Fitting a helical minibinder to a phiE125 gp8 family protein

The site on this putative phiE125 gp8 family phage protein from Rhodobacterales poses a problem of mixed chemistry. Leucine, isoleucine and alanine form a nonpolar surface, bordered by charged and hydrogen-bonding groups. A binder must cover the former without stranding the latter away from water. All structures and binding outcomes here come from computation rather than measurement.

Target sequence: MPTRQTTPPAALPVTREELKAHLRITSTAEDDLLDGCLAAAIDEIDGTGLLGRAMISASYTLTRGPAAARDVELEIGPAQSLEAIAFVKADGSTVAGDIGDFALISDGERAFVRGDWPSGLGDRPDAISITYRAGFGDTAAAVPATLRHAVKLLAAHRFEVRDEVVIGTVATQIPLGVERLVNLNRVRVFG

Starting binder: SQSALIRALVPALIFEGIMETGDYDPDLLLEEVRYLRKVFAQFDAKNIKSKDHRELFLELAKNLAKAEKRLEKEVAEKRAAEGNQ

Folding the sequences together gives this model.
């Protein structure tokens, strides 16, 4: 995907304490390992992972080449607000765009940035950069409960099998959409 | 195996979370639920040793079937509304 997370969420959709309760762990001996398993499970699901949506709101940057149409679609939702737009000119210099010249249009599932995109940009895949905020909200309470359950289940599984080499993540085995099917078929090495 | 089962259960939970939001394209989600049901069909519940995992699998299998029927209706309604323009 040409979209990446550029500022992580300020909170976790599932805390270490919630994961410990699920696993019935009462000591602190495994806290660092549990944090690692939880972080890995979140990375696999959240944002550009299997979910294709941000759980807790975070900043994402879409890069693309010069725009011919007024509408540029955003990949990771739910889109909340524009944060920055930047352009790379033909001479390679970067210029900040005025986000006030652009409109974020969202219908829940799809979001677009609408505007008159400048001419004279470099012929390159990152000529336009759009940084925006996406997610269900700033706390775990805003995240659907079954998504939080999915994170717990995956993190618990990673903890239980942590000594095995696990290659071929959940995101690479079961796609959520046609584009993901194509990407997963290109990445099958183990599992 | 247990790893293969988790790779089915987690996406099914994610699918339910997306359905719960109400913010989805029914055409795309219909494709996804059909794929998930094909993945679930590769498992036999009798071979799932963990009681908790077996109960979750059976619950999700039932919910995926209901979701497919619901999404088929939503797609049909979307198509009918488009044809009335």
């Amino acid at each position: 995907m040409p979209t990446r997370q550029t500022t992580p969420p300020a909170a976790l959709p599932v805390t270490r304490e919630e994961l410990k309760a699920h696993l019935r762990i009462t000591s602190t001996a495994e806290d660092d390992l549990l944090d690692g398993c939880l972080a890995a499970a979140i990375d696999e699901i959240d944002g550009t992972g299997l979910l294709g949506r941000a759980m807790i709101s975070a900043s994402y940057t879409l890069t693309r080449g010069p725009a011919a149409a007024r509408d540029v679609e955003l990949e990771i939702g739910p889109a909340q607000s524009l944060e920055a737009i930047a352009f790379v000119k033909a001479d390679g210099s970067t210029v900040a765009g005025d986000i006030g010249d652009f409109a974020l249009i969202s219908d829940g599932e799809r979001a677009f940035v609408r505007g008159d995109w400048p001419s004279g940009l470099g012929d390159r895949p990152d000529a336009i950069s759009i940084t925006y905020r996406a997610g269900f909200g700033d706390t775990a309470a805003a995240v659907p409960a079954t998504l939080r359950h999915a994170v717990k289940l995956l993190a618990a599984h990673r903890f239980e099998v942590r000594d095995e080499v696990v290659i071929g993540t959940v995101a690479t085995q079961i796609p959520l959409g046609v584009e993901r099917l194509v990407n997963l078929n290109r990445v099958r090495v183990f599992g | 195996s247990q790893s293969a089962l988790i790779r089915a259960l987690v996406p099914a939970l994610i699918f339910e979370g997306i359905m719960e939001t109400g913010d989805y394209d029914p055409d795309l989600l219909l494709e996804e639920v059909r794929y998930l049901r094909k993945v679930f069909a590769q498992f036999d519940a009798k071979n799932i040793k963990s009681k908790d995992h077996r109960e979750l699998f059976l619950e999700l299998a039932k919910n995926l079937a209901k979701a497919e029927k619901r999404l088929e209706k939503e797609v049909a309604e979307k198509r009918a509304a488009e044809g009335n323009q």

The 85-residue binder lays its first helix across the site. Each mutant is made from the best design so far and compared with it.

The first mutant combines Y24H and D52E. Binder loop residue Tyr24 grazes target Glu109, while Asp52, in the third helix, has no lasting contact. The pair is computed to be favorable and is carried forward. His24 still grazes Glu109, Glu52 brushes target His22, and binder Ile14 loses target Leu147. These contacts do not explain the gain.

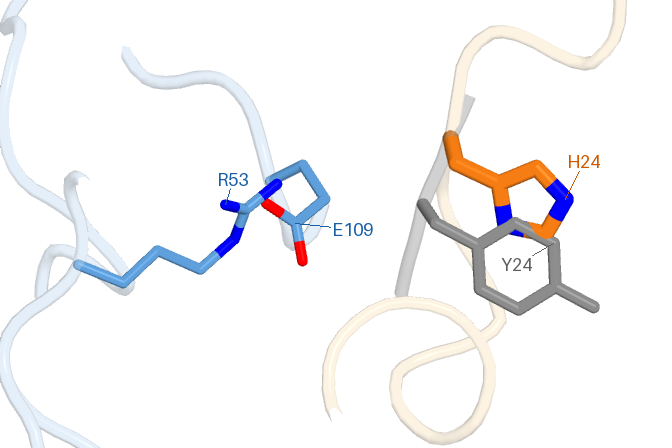
Y24H near target Arg53 and Glu109, with the old side chain gray, the new one orange and target residues blue. Only one of the repeated predictions is pictured each time, with dashes for its possible hydrogen bonds; some don't hold up in repeat predictions, and the text doesn't count them.

Next come L13N and L28H. Binder Leu13, in the first helix, rests on target His149 and Ala150, and Leu28, in the second, on target Arg188. The modelled interface deteriorates sharply, and no reliable binding arrangement emerges. Replacing nonpolar packing with polar groups is a plausible cause, though the two mutations cannot be separated.

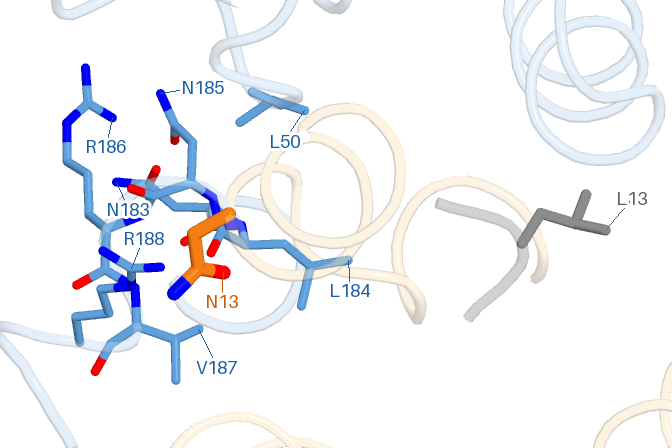
L13N laid onto the earlier pose, with target Leu50 and Asn183 through Arg188.

I18T changes a first-helix isoleucine that lies against target Leu51 and Arg53. This mutant is expected to be a weaker binder. Thr18 hydrogen-bonds to Arg53 but no longer packs against either residue, suggesting that the bond does not repay the lost nonpolar contact.

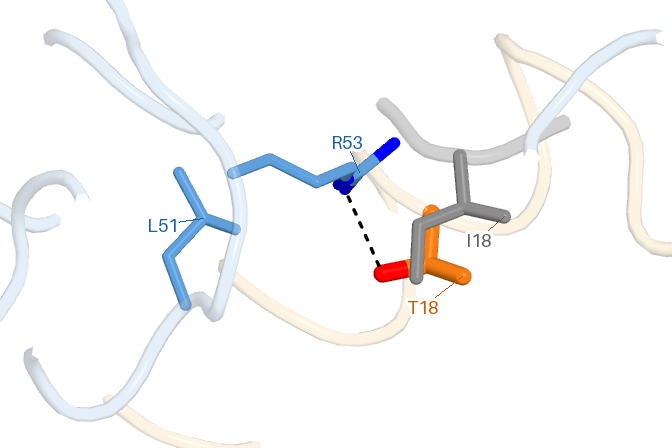
I18T beside target Leu51 and Arg53.

S3A, F15H, T21A and L36D enter together. Binder Ser3 skims target His157 and Thr21 leans on target Phe136, while Phe15 and Leu36 make no consistent contact. The set is computed to be strongly unfavorable, with no trustworthy placement of the binder. Ala21 offers Phe136 less surface, and polar groups at 15 and 36 might disturb the binder's own fold.

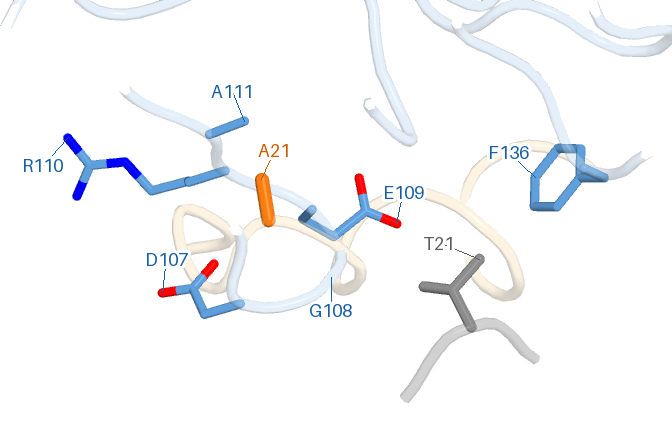
T21A laid onto the earlier pose, with target Asp107 through Ala111 and Phe136.

In E16I, the residue replaced is a first-helix glutamate lying against target Thr146. A much weaker binder is expected. Ile16 hardly reaches Thr146, and neighboring Gly17 loses its backbone hydrogen bond to that threonine, although binder Arg7 gains contact with target Gln173. A stiff, branched side chain probably fits this polar spot less well than flexible glutamate.

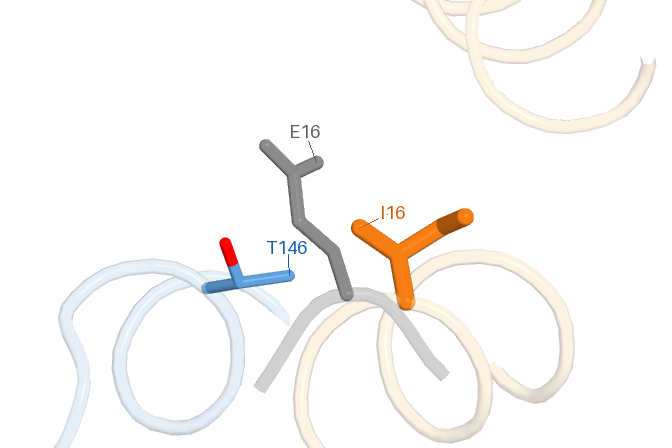
E16I beside target Thr146.

R7Y alters a first-helix arginine with no persistent partner on the target. The modelled interface improves, and this becomes the best design so far. Tyr7 lightly touches target Leu154, and binder Ser3 gains a hydrogen bond to target His157 as Gln2 loses one to target Glu160. An aromatic ring may suit these nonpolar surroundings better than a charge, although the direct contact is slight.

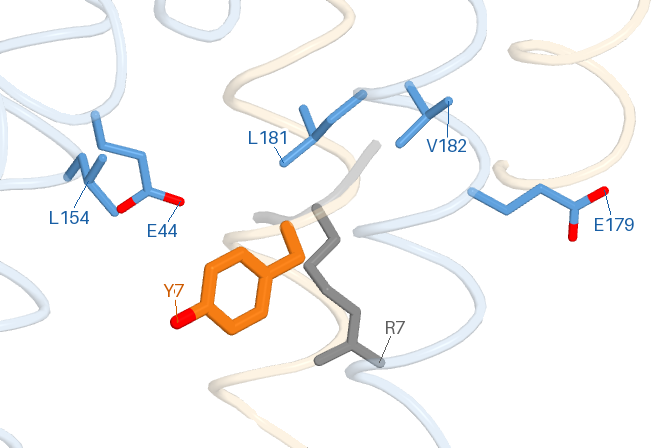
R7Y among target Glu44, Leu154, Glu179, Leu181 and Val182.

S1Q and L13F change the binder's first residue, which is free of the target, and the leucine on target His149 and Ala150. Together they are computed to be highly unfavorable. Gln1 stays free, while Phe13 additionally reaches target Thr146 and Leu153. The binder shifts, with Tyr7 meeting target Val170 and Gln173 and Val10 leaving Leu153. The ring probably displaces the helix.

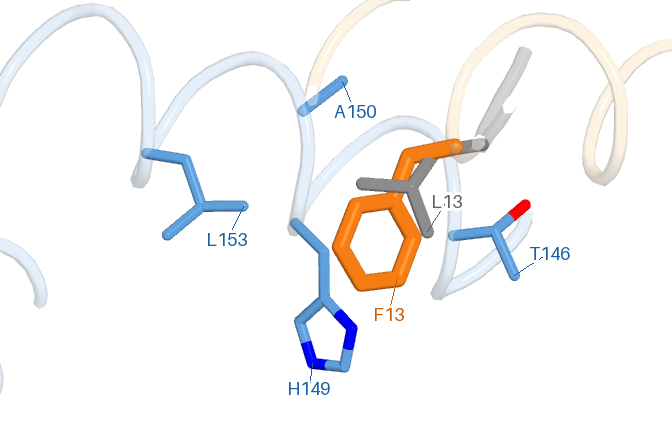
L13F with target Thr146, His149, Ala150 and Leu153.

Another mutant carries L13Y, F15W, L29F and Y35F. Binder Leu13 contacts target His149 and Ala150, and Tyr35 target Arg180, while Phe15 and Leu29 have no regular partners. It is expected to be a far weaker binder. Tyr13 extends to target Leu153, Phe35 adds target Gly177, and binder Glu32 forms a salt bridge with target Arg188. However, binder Val10 loses Leu153 and Leu56 loses His149. Crowding at position 13 is again a likely, though not isolated, cause.

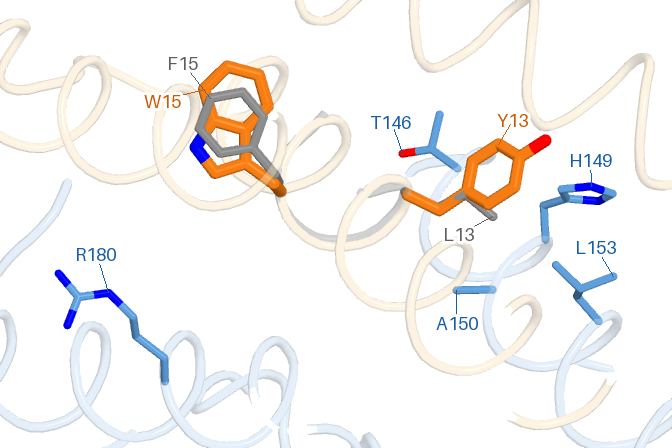
L13Y and F15W with target Thr146, His149, Ala150, Leu153 and Arg180.

I18V and L56I modify the isoleucine on target Leu51 and Arg53 and the third-helix leucine on target His149. The modelled interface deteriorates. Val18 keeps only Arg53, and Ile56 adds target Leu153 while binder Val10 loses it. New polar links, from the binder's Leu13 backbone to target Thr146 and from its Glu31 to target Arg180, do not compensate. Like threonine, valine may be too short to reach Leu51.

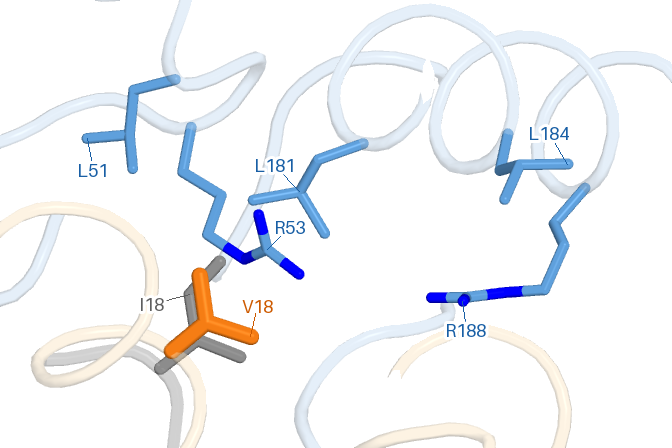
I18V with target Leu51, Arg53, Leu181, Leu184 and Arg188.

V10L and E20N both fall in the first helix, where Val10 sits on target Leu153 and Leu154 and Glu20 grazes target Pro144 and Thr146. The combination is computed to be very unfavorable. Leu10 trades Leu153 for target Ala150, and Asn20 makes no stable contact. Binder Leu13 gains Thr146, but Ser3 loses its bond to target His157 and Ile14 leaves target Ile45. The longer leucine may unseat the helix, though Asn20 could contribute.

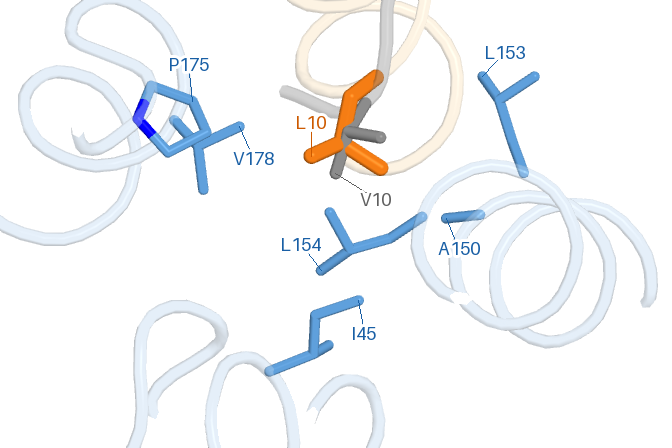
V10L among target Ile45, Ala150, Leu153, Leu154, Pro175 and Val178.

I6S, L13E, I18D and T21Y span the first helix. Ile6 covers target Leu153 and His157, Leu13 covers His149 and Ala150, and Ile18 covers Leu51 and Arg53. Thr21 touches target Phe136 and hydrogen-bonds to Glu109. A much weaker binder is expected, and no dependable complex is found. Burying carboxylates in place of hydrocarbon is probably costly, even near an arginine.

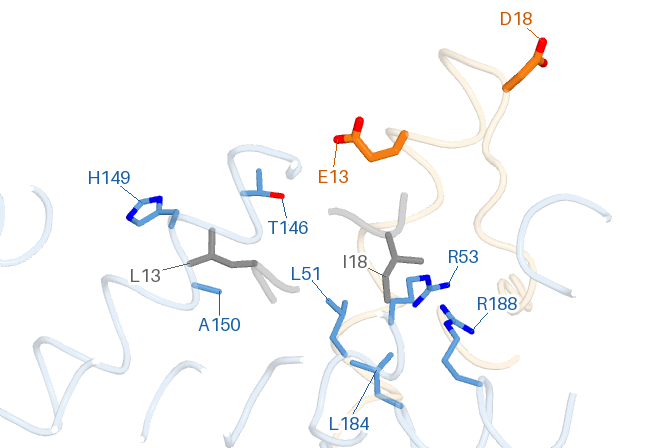
L13E and I18D laid onto the earlier pose, with target residues including Leu51, Arg53, His149 and Ala150.

E31K reverses a second-helix charge that has no sustained contact with the target. The modelled interface is essentially unchanged, and the mutation is not kept. Lys31 also lacks a partner, which probably explains the tolerance. A salt bridge appears between binder Asp23 and target Arg53 without evident benefit.

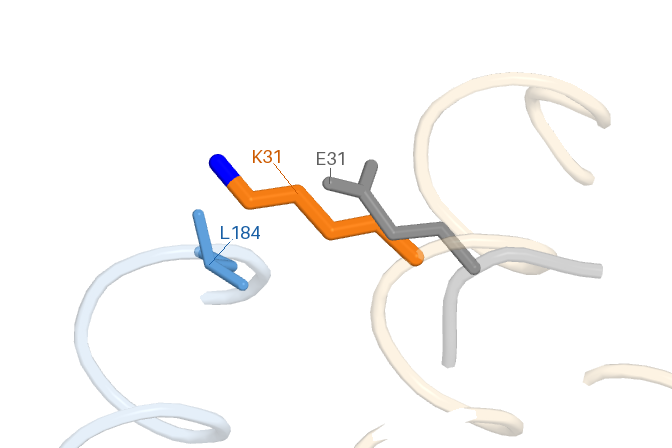
E31K with target Leu184.

P11E and G17A replace a first-helix proline that brushes target Leu181 and the glycine whose backbone bonds to target Thr146. The pair is computed to be about neutral and is left behind. The binder moves, with Glu11 resting on Leu181, Ala17 on target Leu147, and Tyr7 engaging target Glu44 and Leu154. These gains may be offset as position 17 gives up its bond, binder Glu16 leaves Thr146 and Ile18 leaves target Leu51.

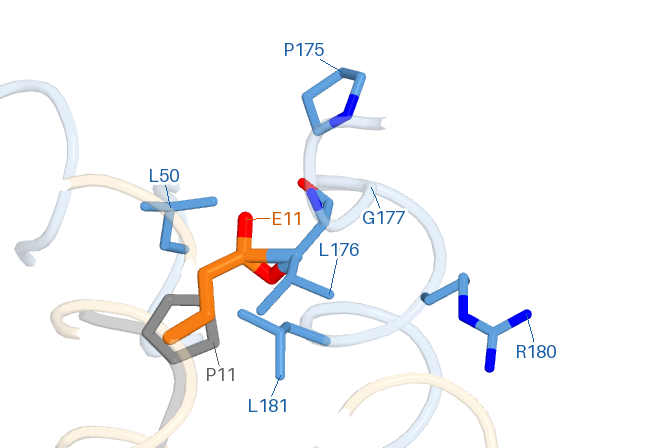
P11E with target Leu50, Pro175, Leu176, Gly177, Arg180 and Leu181.

P11N, D23I, H24Y and L28K are tried as a group. Binder Pro11 skims target Leu181, and loop residue Asp23 lies on target Gly108, near the like charge of target Asp107. His24 and Leu28 have no steady partners. The mutant is expected to be a stronger binder and becomes the best design so far. In a shifted pose, Ile23 packs against target Gly108 and Glu109, Tyr24 grazes Glu109, Asn11 grazes target Leu50 and Ile174, and Lys28 stays free. Binder Tyr7 hydrogen-bonds to target Glu44 and lies on Leu154, as it does in the preceding mutant. Relief of charge repulsion at position 23 is thus a plausible explanation, though no mutation is isolated.

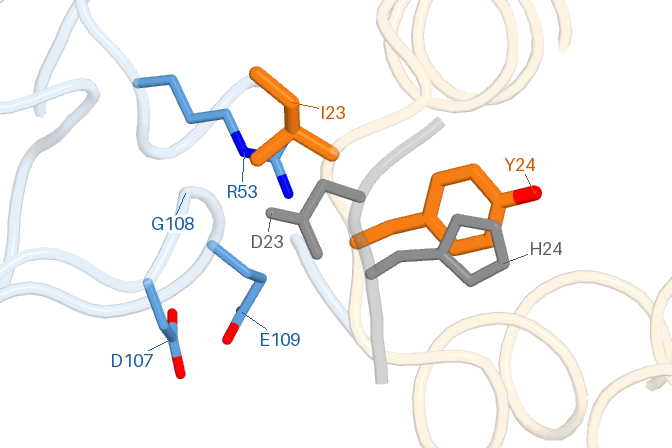
D23I and H24Y with target Arg53, Asp107, Gly108 and Glu109.

N11I, E32M, Y35F and V39N change the asparagine grazing target Leu50 and Ile174, plus three second-helix residues now lacking firm contacts. The set is computed to be roughly neutral and is not adopted. The binder shifts, Ile11 meets target Leu50, Val178 and Leu181, and Phe35 meets target Gly177, Arg180 and Leu181. Binder Leu36 and, faintly, Met32 also touch Leu181. The contacts do not reveal why this extra packing brings no gain.

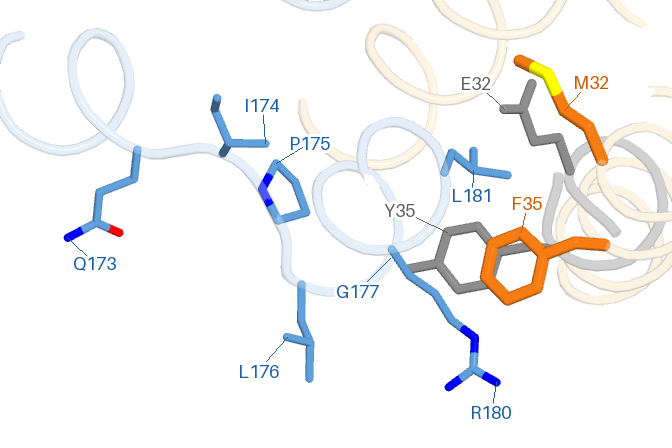
Y35F and E32M with target Gln173 through Gly177, Arg180 and Leu181.

The best design overall carries R7Y, P11N, D23I, L28K and D52E, with Tyr24 restored. Its interface is modelled with confidence, and it is expected to be a much stronger binder than the starting design.

Final binder: SQSALIYALVNALIFEGIMETGIYDPDKLLEEVRYLRKVFAQFDAKNIKSKEHRELFLELAKNLAKAEKRLEKEVAEKRAAEGNQ

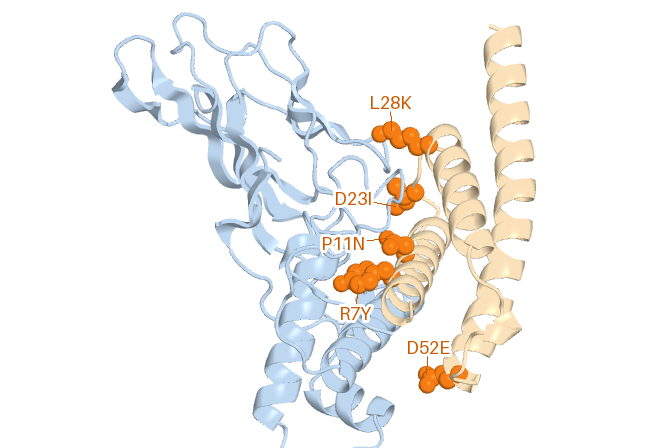
The final complex, with the target pale blue, the binder pale orange and side chains that differ from the start as orange spheres.

The predictions favor a first helix with closely fitted aliphatic side chains. Binder Ile6, Leu9 and Val10 cover target Leu153, Leu13 covers His149 and Ala150, Ile14 lies among Ile45, Leu50, Leu51 and Leu147, and Ile18 spans Leu51 and Arg53. Binder Leu56 adds support at His149. Around this core, the predictions favor tyrosine at binder position 7, bridging target Glu44 and Leu154, and glutamate at 16, beside target Thr146. The best design also has Ser3 bonding to target His157, Gly17 bonding to Thr146, Thr21 on Phe136, and uncharged Ile23 beside the target's acidic loop.

The predictions argue against shortening Ile18 or putting isoleucine at 16. Less directly, since other mutations accompany them, they argue against polar or aromatic residues at 13, leucine at 10 and aspartate at 23. Extra contacts around the second helix bring no clear predicted gain, so the fit of the first helix deserves priority.